# Side-chain edits in a nanobody against a halobacterial winged helix-turn-helix

The target is a winged helix-turn-helix from Halobacteria.

Target sequence: MRVSADWMVLADDRILEFLDENGPRSPTKIKEEGPIPFSRQHINNRCMKLEEYGLTQNIGNGVYTITDDGERYLQGELDARTLAGE

Starting nanobody, numbered sequentially rather than by an antibody scheme: EVQLQESGGGLVQAGGSLRLSCAASGRTSTITAVGWFRQAPGKEREFVAEIRFGRGKTYYADSVKGRFTISRDNAKNTVYLQMNSLKPEDTAVYYCAAVTAEIGRYGYWGQGTQVTVSS

Predicted complex (target, then binder):
């Protein structure tokens, strides 16, 4: 079972799930291809926040990938409350 | 530690093909994924393709899907990028990069190999 942190919002889980399933994508592509009911700007802000805590990585040209920690979070193998930002 | 060496770049006419190789050495058993990235002059680095070693799952940027194929030869510690139907906009320095279990993100990079597609 996933253990989220106080800084996390619903969009974070949806973004991580999308990236885990589909591979690296930009916020624009996440919006266009995913069933994610959030604005492109909100998705972008959350990708940056997830990167700050090490759950995503910007790999160039605005494209984000899920990290190993992000995968472990989705599997309930990592407690997000233990993550240090930046 | 992991070292990566790209090879197979060169000059090719539009419509042609090249195969890039990413040879890994060092602690190669810790590698969990390899990706290819490219950077054209004056542009940010962009994702091209990735293979995750566990289940062999592959991912592609939309701009190369259907034209490029990433594959792995585990016996040779080498990942390939087969590039078909090349276009002038594919011109870039191509880098391979590796994710390791210790780092959990892309942390090792090769020096790059130039691909130039003439029209």
């Amino acid at each position: 079972m996933r253990v989220s942190a106080d800084w996390m919002v619903l969009a974070d889980d949806r973004i991580l799930e999308f990236l885990d399933e589909n591979g690296p994508r930009s916020p624009t592509k996440i919006k266009e291809e995913g069933p994610i009911p959030f604005s492109r700007q909100h998705i972008n802000n959350r990708c940056m926040k997830l990167e700050e805590y090490g759950l995503t990585q910007n790999i160039g040209n605005g494209v984000y990938t899920i990290t190993d920690d992000g995968e472990r979070y989705l599997q309930g193998e990592l407690d997000a409350r233990t993550l240090a930002g930046e | 530690e992991v070292q990566l060496q790209e090879s197979g770049g060169g000059l090719v006419q539009a419509g042609g093909s090249l195969r890039l190789s990413c040879a890994a050495s060092g602690r190669t058993s810790t590698i969990t994924a390899v990706g290819w990235f490219r950077q054209a002059p004056g542009k940010e680095r962009e994702f091209v393709a990735e293979i995750r070693f566990g289940r062999g799952k592959t991912y592609y940027a939309d701009s190369v899907k259907g034209r490029f194929t990433i594959s792995r030869d585990n016996a040779k510690n080498t990942v390939y990028l087969q590039m078909n139907s090349l276009k002038p906009e594919d011109t870039a320095v191509y880098y391979c990069a590796a994710v390791t279990a210790e780092i959990g993100r892309y942390g090792y990079w090769g020096q790059g190999t130039q691909v130039t597609v003439s029209s």

All structures and binding effects described here are computed, not measured.

## A101V

Binder A101, in CDR3, only grazes target D68. Against the target, the A101V variant is predicted to perform on par with the starting design, which is retained. Valine also just brushes D68, so its extra bulk appears to go unused.

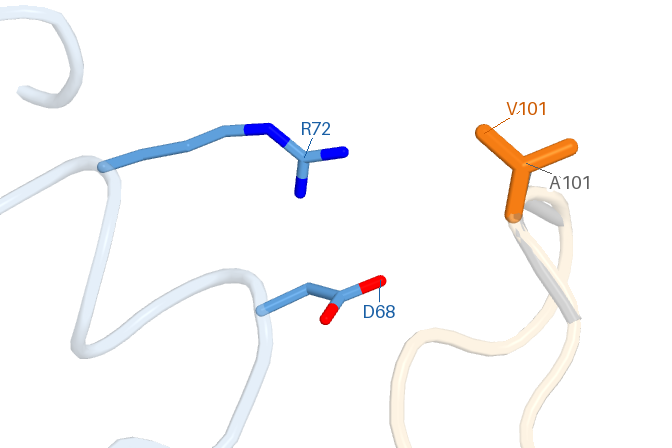
A101V near target D68 and R72, with the old side chain in gray, the new one in orange and target residues in blue. Dashes in these pictures mark polar contacts in a single prediction; only those that persist from model to model count as bonds in the text.

## G104S

Binder G104, in CDR3, forms a backbone-to-backbone hydrogen bond with target D68. The binder with G104S is predicted to outbind the starting design by a wide margin and becomes the best design so far. Serine keeps that bond, packs against D68 and adds hydrogen bonds to the backbone of target D68 and D69. Its small hydroxyl group probably suits the exposed backbone of this helix.

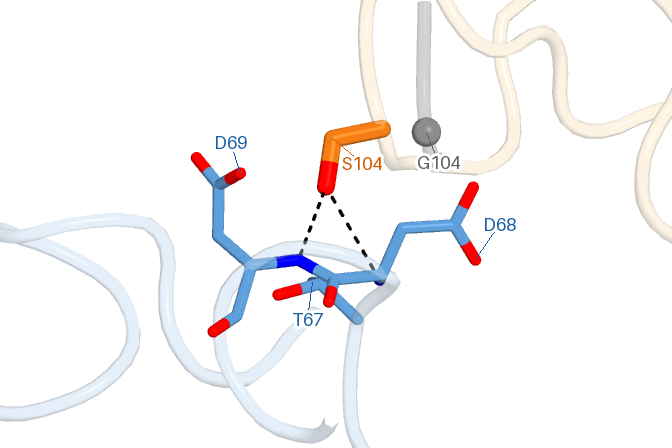
G104S with target T67, D68 and D69.

## R55T

Binder R55, in CDR2, forms salt bridges with target D20 and E71. On this prediction, R55T would weaken binding, and arginine stays. Threonine makes no lasting contact, presumably lacking the reach and charge to engage these carboxylates.

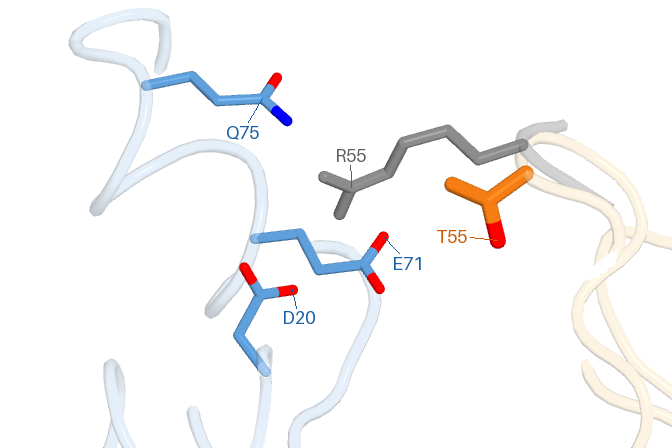
R55T with target D20, E71 and Q75.

## R55N

R55N places a polar amide where the binder's arginine bridges target D20 and E71. The edit may render the binder less potent in the model than the best design so far, and it is dropped. Asparagine also loses steady contact, suggesting that a short, neutral hydrogen-bond donor cannot replace the long cation.

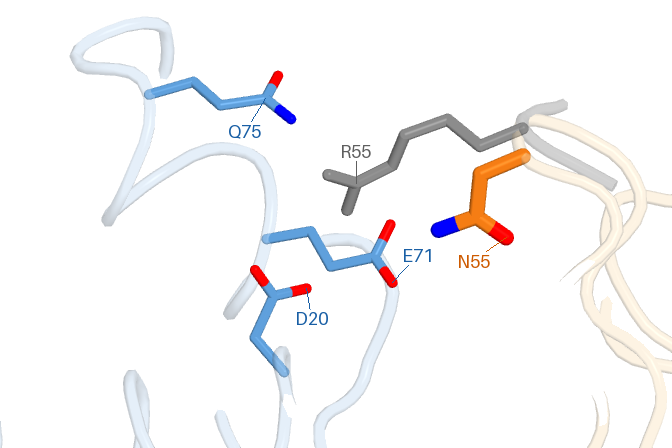
R55N with target D20, E71 and Q75.

## Y59Q

Binder Y59, in CDR2, hydrogen-bonds to the backbone of target D20 and lies against N22, G23 and P24. With Y59Q, the modelled complex seems much more loosely bound, so tyrosine is kept. Glutamine touches the same stretch but bonds to the G23 backbone instead. New contacts from binder R52 and K57 do not compensate, perhaps because a flexible amide covers this glycine-proline surface less well than a flat ring.

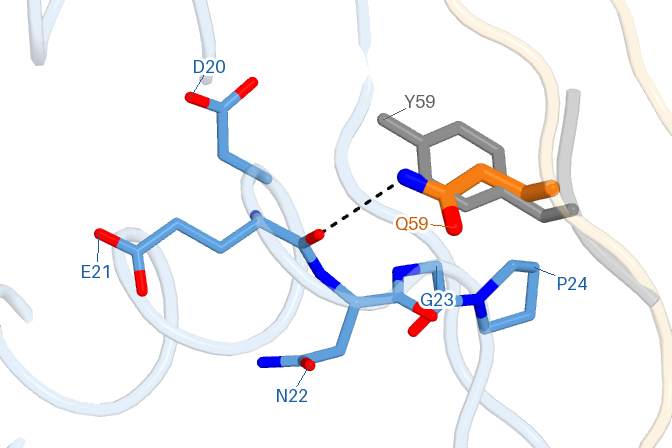
Y59Q with target residues D20 to P24.

## S104N

Binder S104 packs on target D68 and bonds to the backbone of D68 and D69. S104N is predicted to impair binding and is not adopted. Asparagine bonds to target D69 and the backbone of G54 and D68, but the backbone-to-backbone link disappears. Binder E44 also loses its bond to target N61, while binder R45 and K57 gain bonds. The larger side chain may displace the loop.

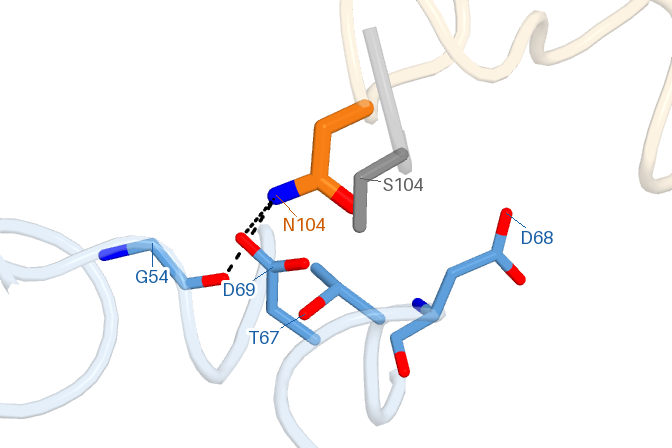
S104N with target G54, T67, D68 and D69.

## S104R

S104R introduces a positive charge where the binder's serine bonds to the backbone of target D68 and D69. The variant is predicted to perform far worse than the best design so far, and serine remains. Arginine packs and forms a salt bridge with D69 but gives up the backbone bonds, while target D20 switches its salt bridge from binder R55 to K57. Close fit seems to matter more at position 104 than complementary charge.

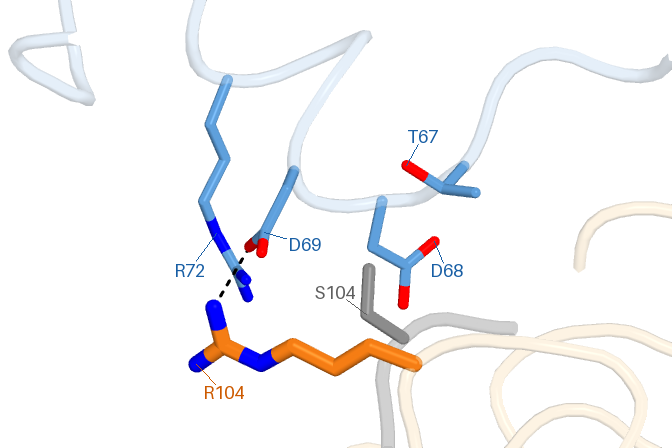
S104R with target T67, D68, D69 and R72.

## E50R

Binder E50, in CDR2, lightly touches target P24 and T65. The binder with E50R is expected to underperform the best design so far severely, and the edit is discarded. No reliable bound arrangement emerges, so contacts cannot explain the result. A longer, oppositely charged side chain may simply not be accommodated here.

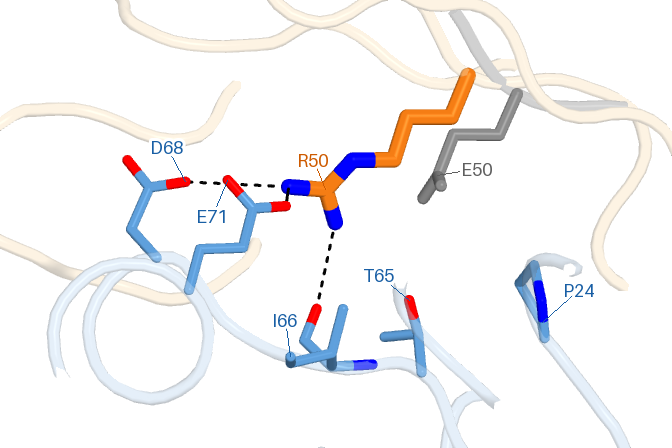
E50R with target P24, T65, I66, D68 and E71.

## Y59E

Y59E replaces the binder ring that covers target N22 to P24 and bonds to the D20 backbone. On this prediction, binding would be much weaker, so the edit is set aside. The model cannot place the binder with confidence. Glutamate plausibly both forfeits the ring's packing and is repelled by target D20 and E21.

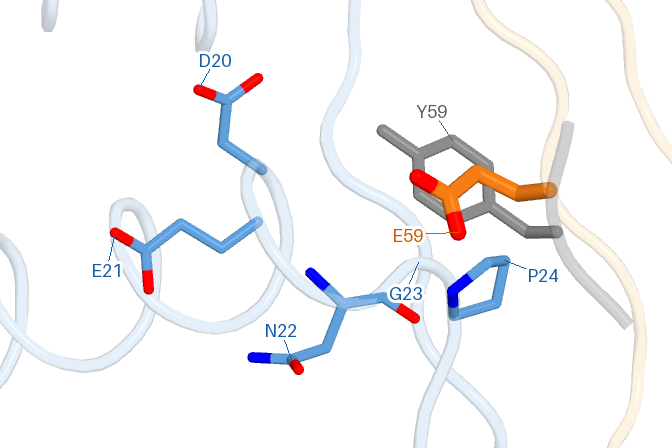
Y59E with target residues D20 to P24.

## R55Y

R55Y substitutes an aromatic residue for the binder arginine paired with target D20 and E71. It is predicted to render the binder far less potent and is not kept. Tyrosine finds no stable contact, although binder S104 gains a hydrogen bond to target D69. Together with threonine and asparagine, this suggests that the site needs positive charge, for which size is no substitute.

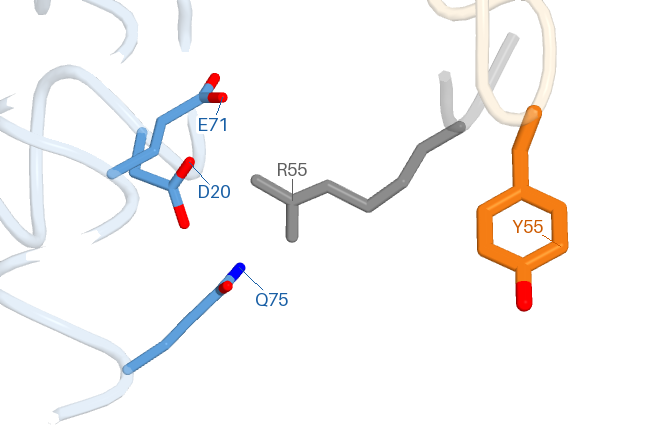
R55Y with target D20, E71 and Q75.

## A101S

A101S adds a hydroxyl to the binder alanine at the fringe of target D68. The modelled complex seems more loosely bound than with the best design so far, and alanine stays. Serine touches D68 just as faintly, leaving the decline unexplained by the contacts.

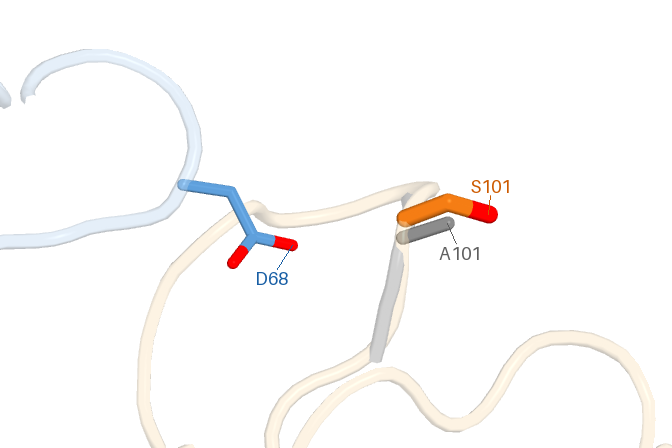
A101S with target D68.

## G54R

Binder G54, in CDR2, has no persistent contact with the target. G54R is predicted to improve binding and joins G104S in the best design so far. Arginine takes over the salt bridge to target D68 from binder R52 and packs against target R72, despite their like charges. Binder R52 now bonds to the target I66 backbone, and binder T32 packs on D68. The gain probably reflects this wider network of contacts.

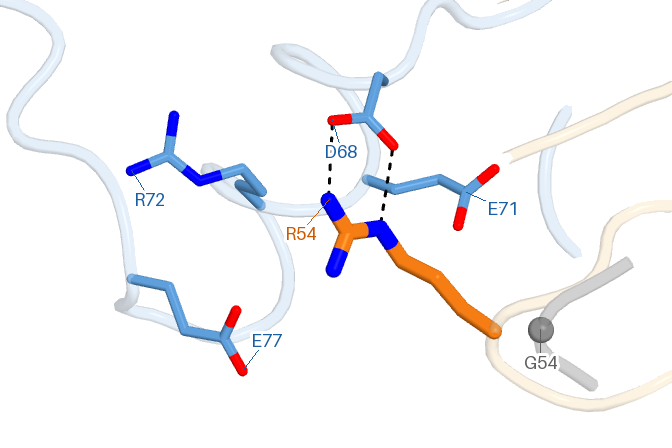
G54R with target D68, E71, R72 and E77.

## Y106F

Binder Y106, in CDR3, makes a backbone hydrogen bond to target Q57 and packs on Q57 and T65. The Y106F variant is predicted to perform far worse than the best design so far, so tyrosine is retained. Phenylalanine preserves these contacts, and they offer no explanation. Elsewhere, binder R54 loses target D68 and R72, and binder E44 loses its bond to N61, although binder R55 gains a salt bridge to E71. The hydroxyl may help set the binder's orientation indirectly.

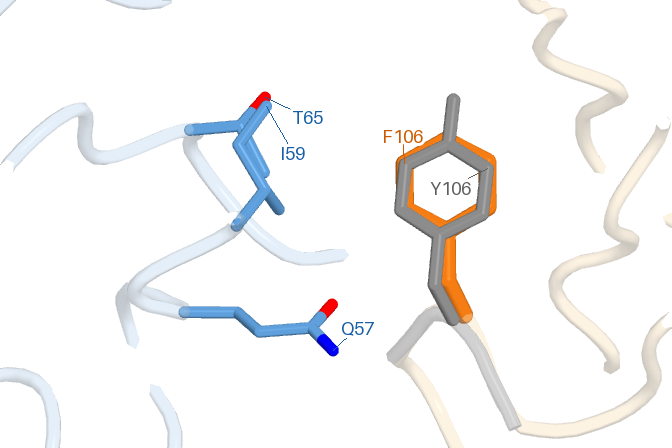
Y106F with target Q57, I59 and T65.

## Y59R

Y59R puts a cation in place of the binder tyrosine that bonds to target D20 and covers N22 to P24. This binder is predicted to fall well short of the best design so far and is not carried forward. Arginine keeps the backbone bond and adds a salt bridge to D20, but no longer packs on N22. Binder R54 also loses target R72 and cedes D68 to binder R52. All three replacements point to a need for tyrosine's ring.

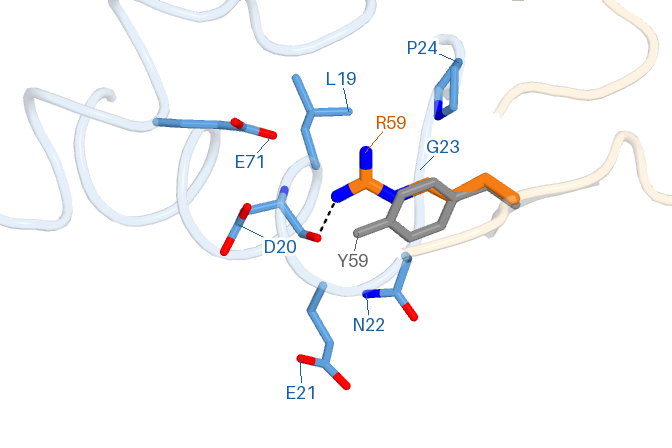
Y59R with target residues L19 to P24 and E71.

## V99M

Binder V99, in CDR3, makes only marginal contact with target D68. On this prediction, V99M would strengthen binding, and it is added to the best design so far. Methionine packs against target T67, which its longer, flexible nonpolar chain can probably reach more easily than branched valine.

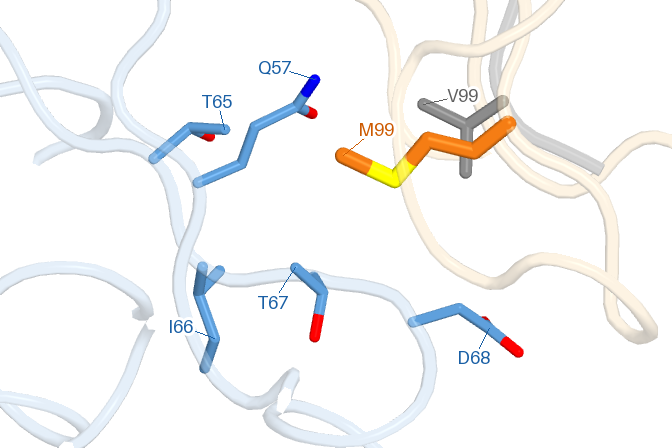
V99M with target Q57 and T65 to D68.

## R105Y

Binder R105, in CDR3, rests against target Q57. R105Y is expected to leave the binder about as potent as the best design so far, and arginine stays. Tyrosine packs on Q57 too, suggesting that charge is dispensable here. Neighboring binder S104 trades hydrogen bonds to the target D68 and D69 backbone for packing on D68, with no apparent net cost.

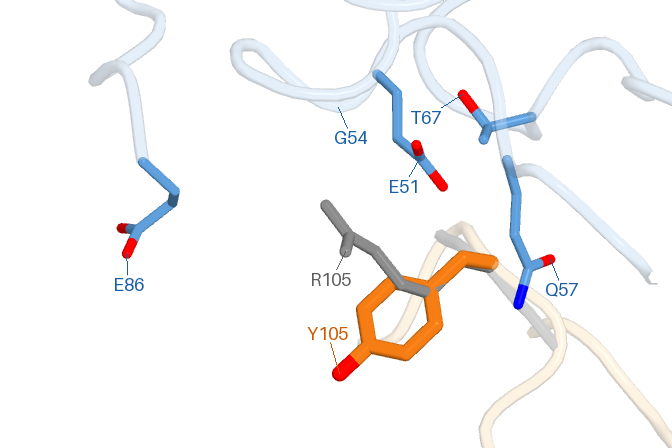
R105Y with target E51, G54, Q57, T67 and E86.

## A101Y

A101Y places a large ring where the binder's alanine skims target D68. The modelled complex seems just as tightly bound as with the best design so far, and the edit is not adopted. Tyrosine still hardly meets D68, while binder S104 exchanges a hydrogen bond to that residue's backbone for packing. As with valine, added bulk appears to find little to engage.

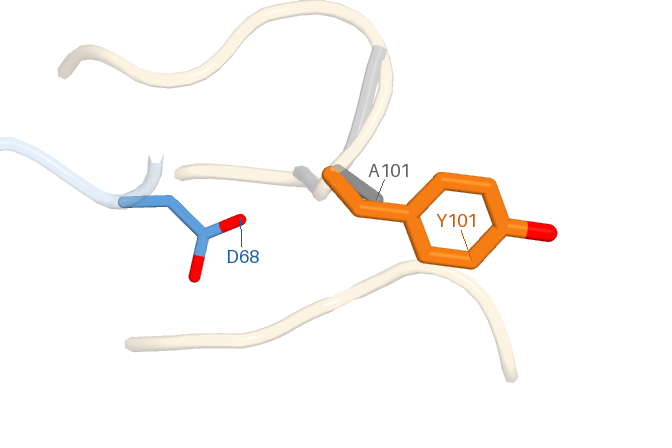
A101Y with target D68.

## The final design

The best design overall carries G54R, V99M and G104S. It is predicted to bind far better than the starting nanobody, and its interface is modelled with confidence.

Final sequence: EVQLQESGGGLVQAGGSLRLSCAASGRTSTITAVGWFRQAPGKEREFVAEIRFRRGKTYYADSVKGRFTISRDNAKNTVYLQMNSLKPEDTAVYYCAAMTAEISRYGYWGQGTQVTVSS

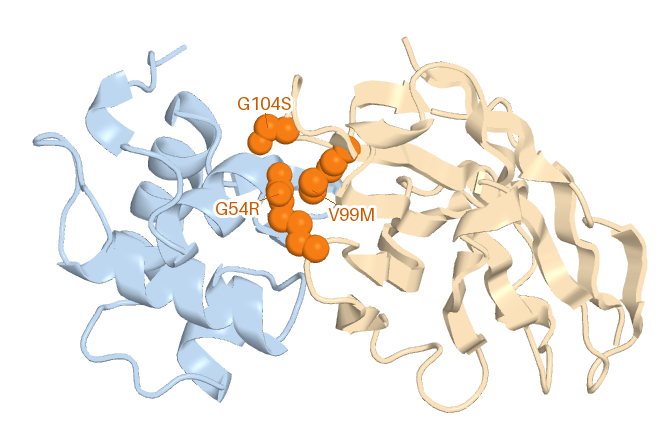
The final complex, with the target in pale blue, the binder in pale orange and side chains that differ from the start as orange spheres.

## What the target wants from a binder

The predictions favor arginines in CDR2 facing the target's acidic residues: binder R54 against D68, R55 against D20 and E71, and R52 against E71. They also favor a small serine at binder position 104 beside the backbone of target D68 and D69, and methionine at 99 against target T67. Tyrosine is preferred at binder position 59, over target N22 to P24, and at 106, beside target Q57 and T65. Binder framework residues F37 and F47 pack on target I59, and E44 bonds to the N61 backbone, though these positions were not varied.

Binder position 105 tolerates arginine or tyrosine, and 101 accepts alanine, valine or tyrosine but fares worse with serine. The predictions argue against neutral replacements at 55, residues larger than serine at 104, and removing the ring at 59 or the hydroxyl at 106. Although the target is acidic, they do not favor adding positive charge everywhere: arginine at binder position 50, 59 or 104 sharply weakens predicted binding.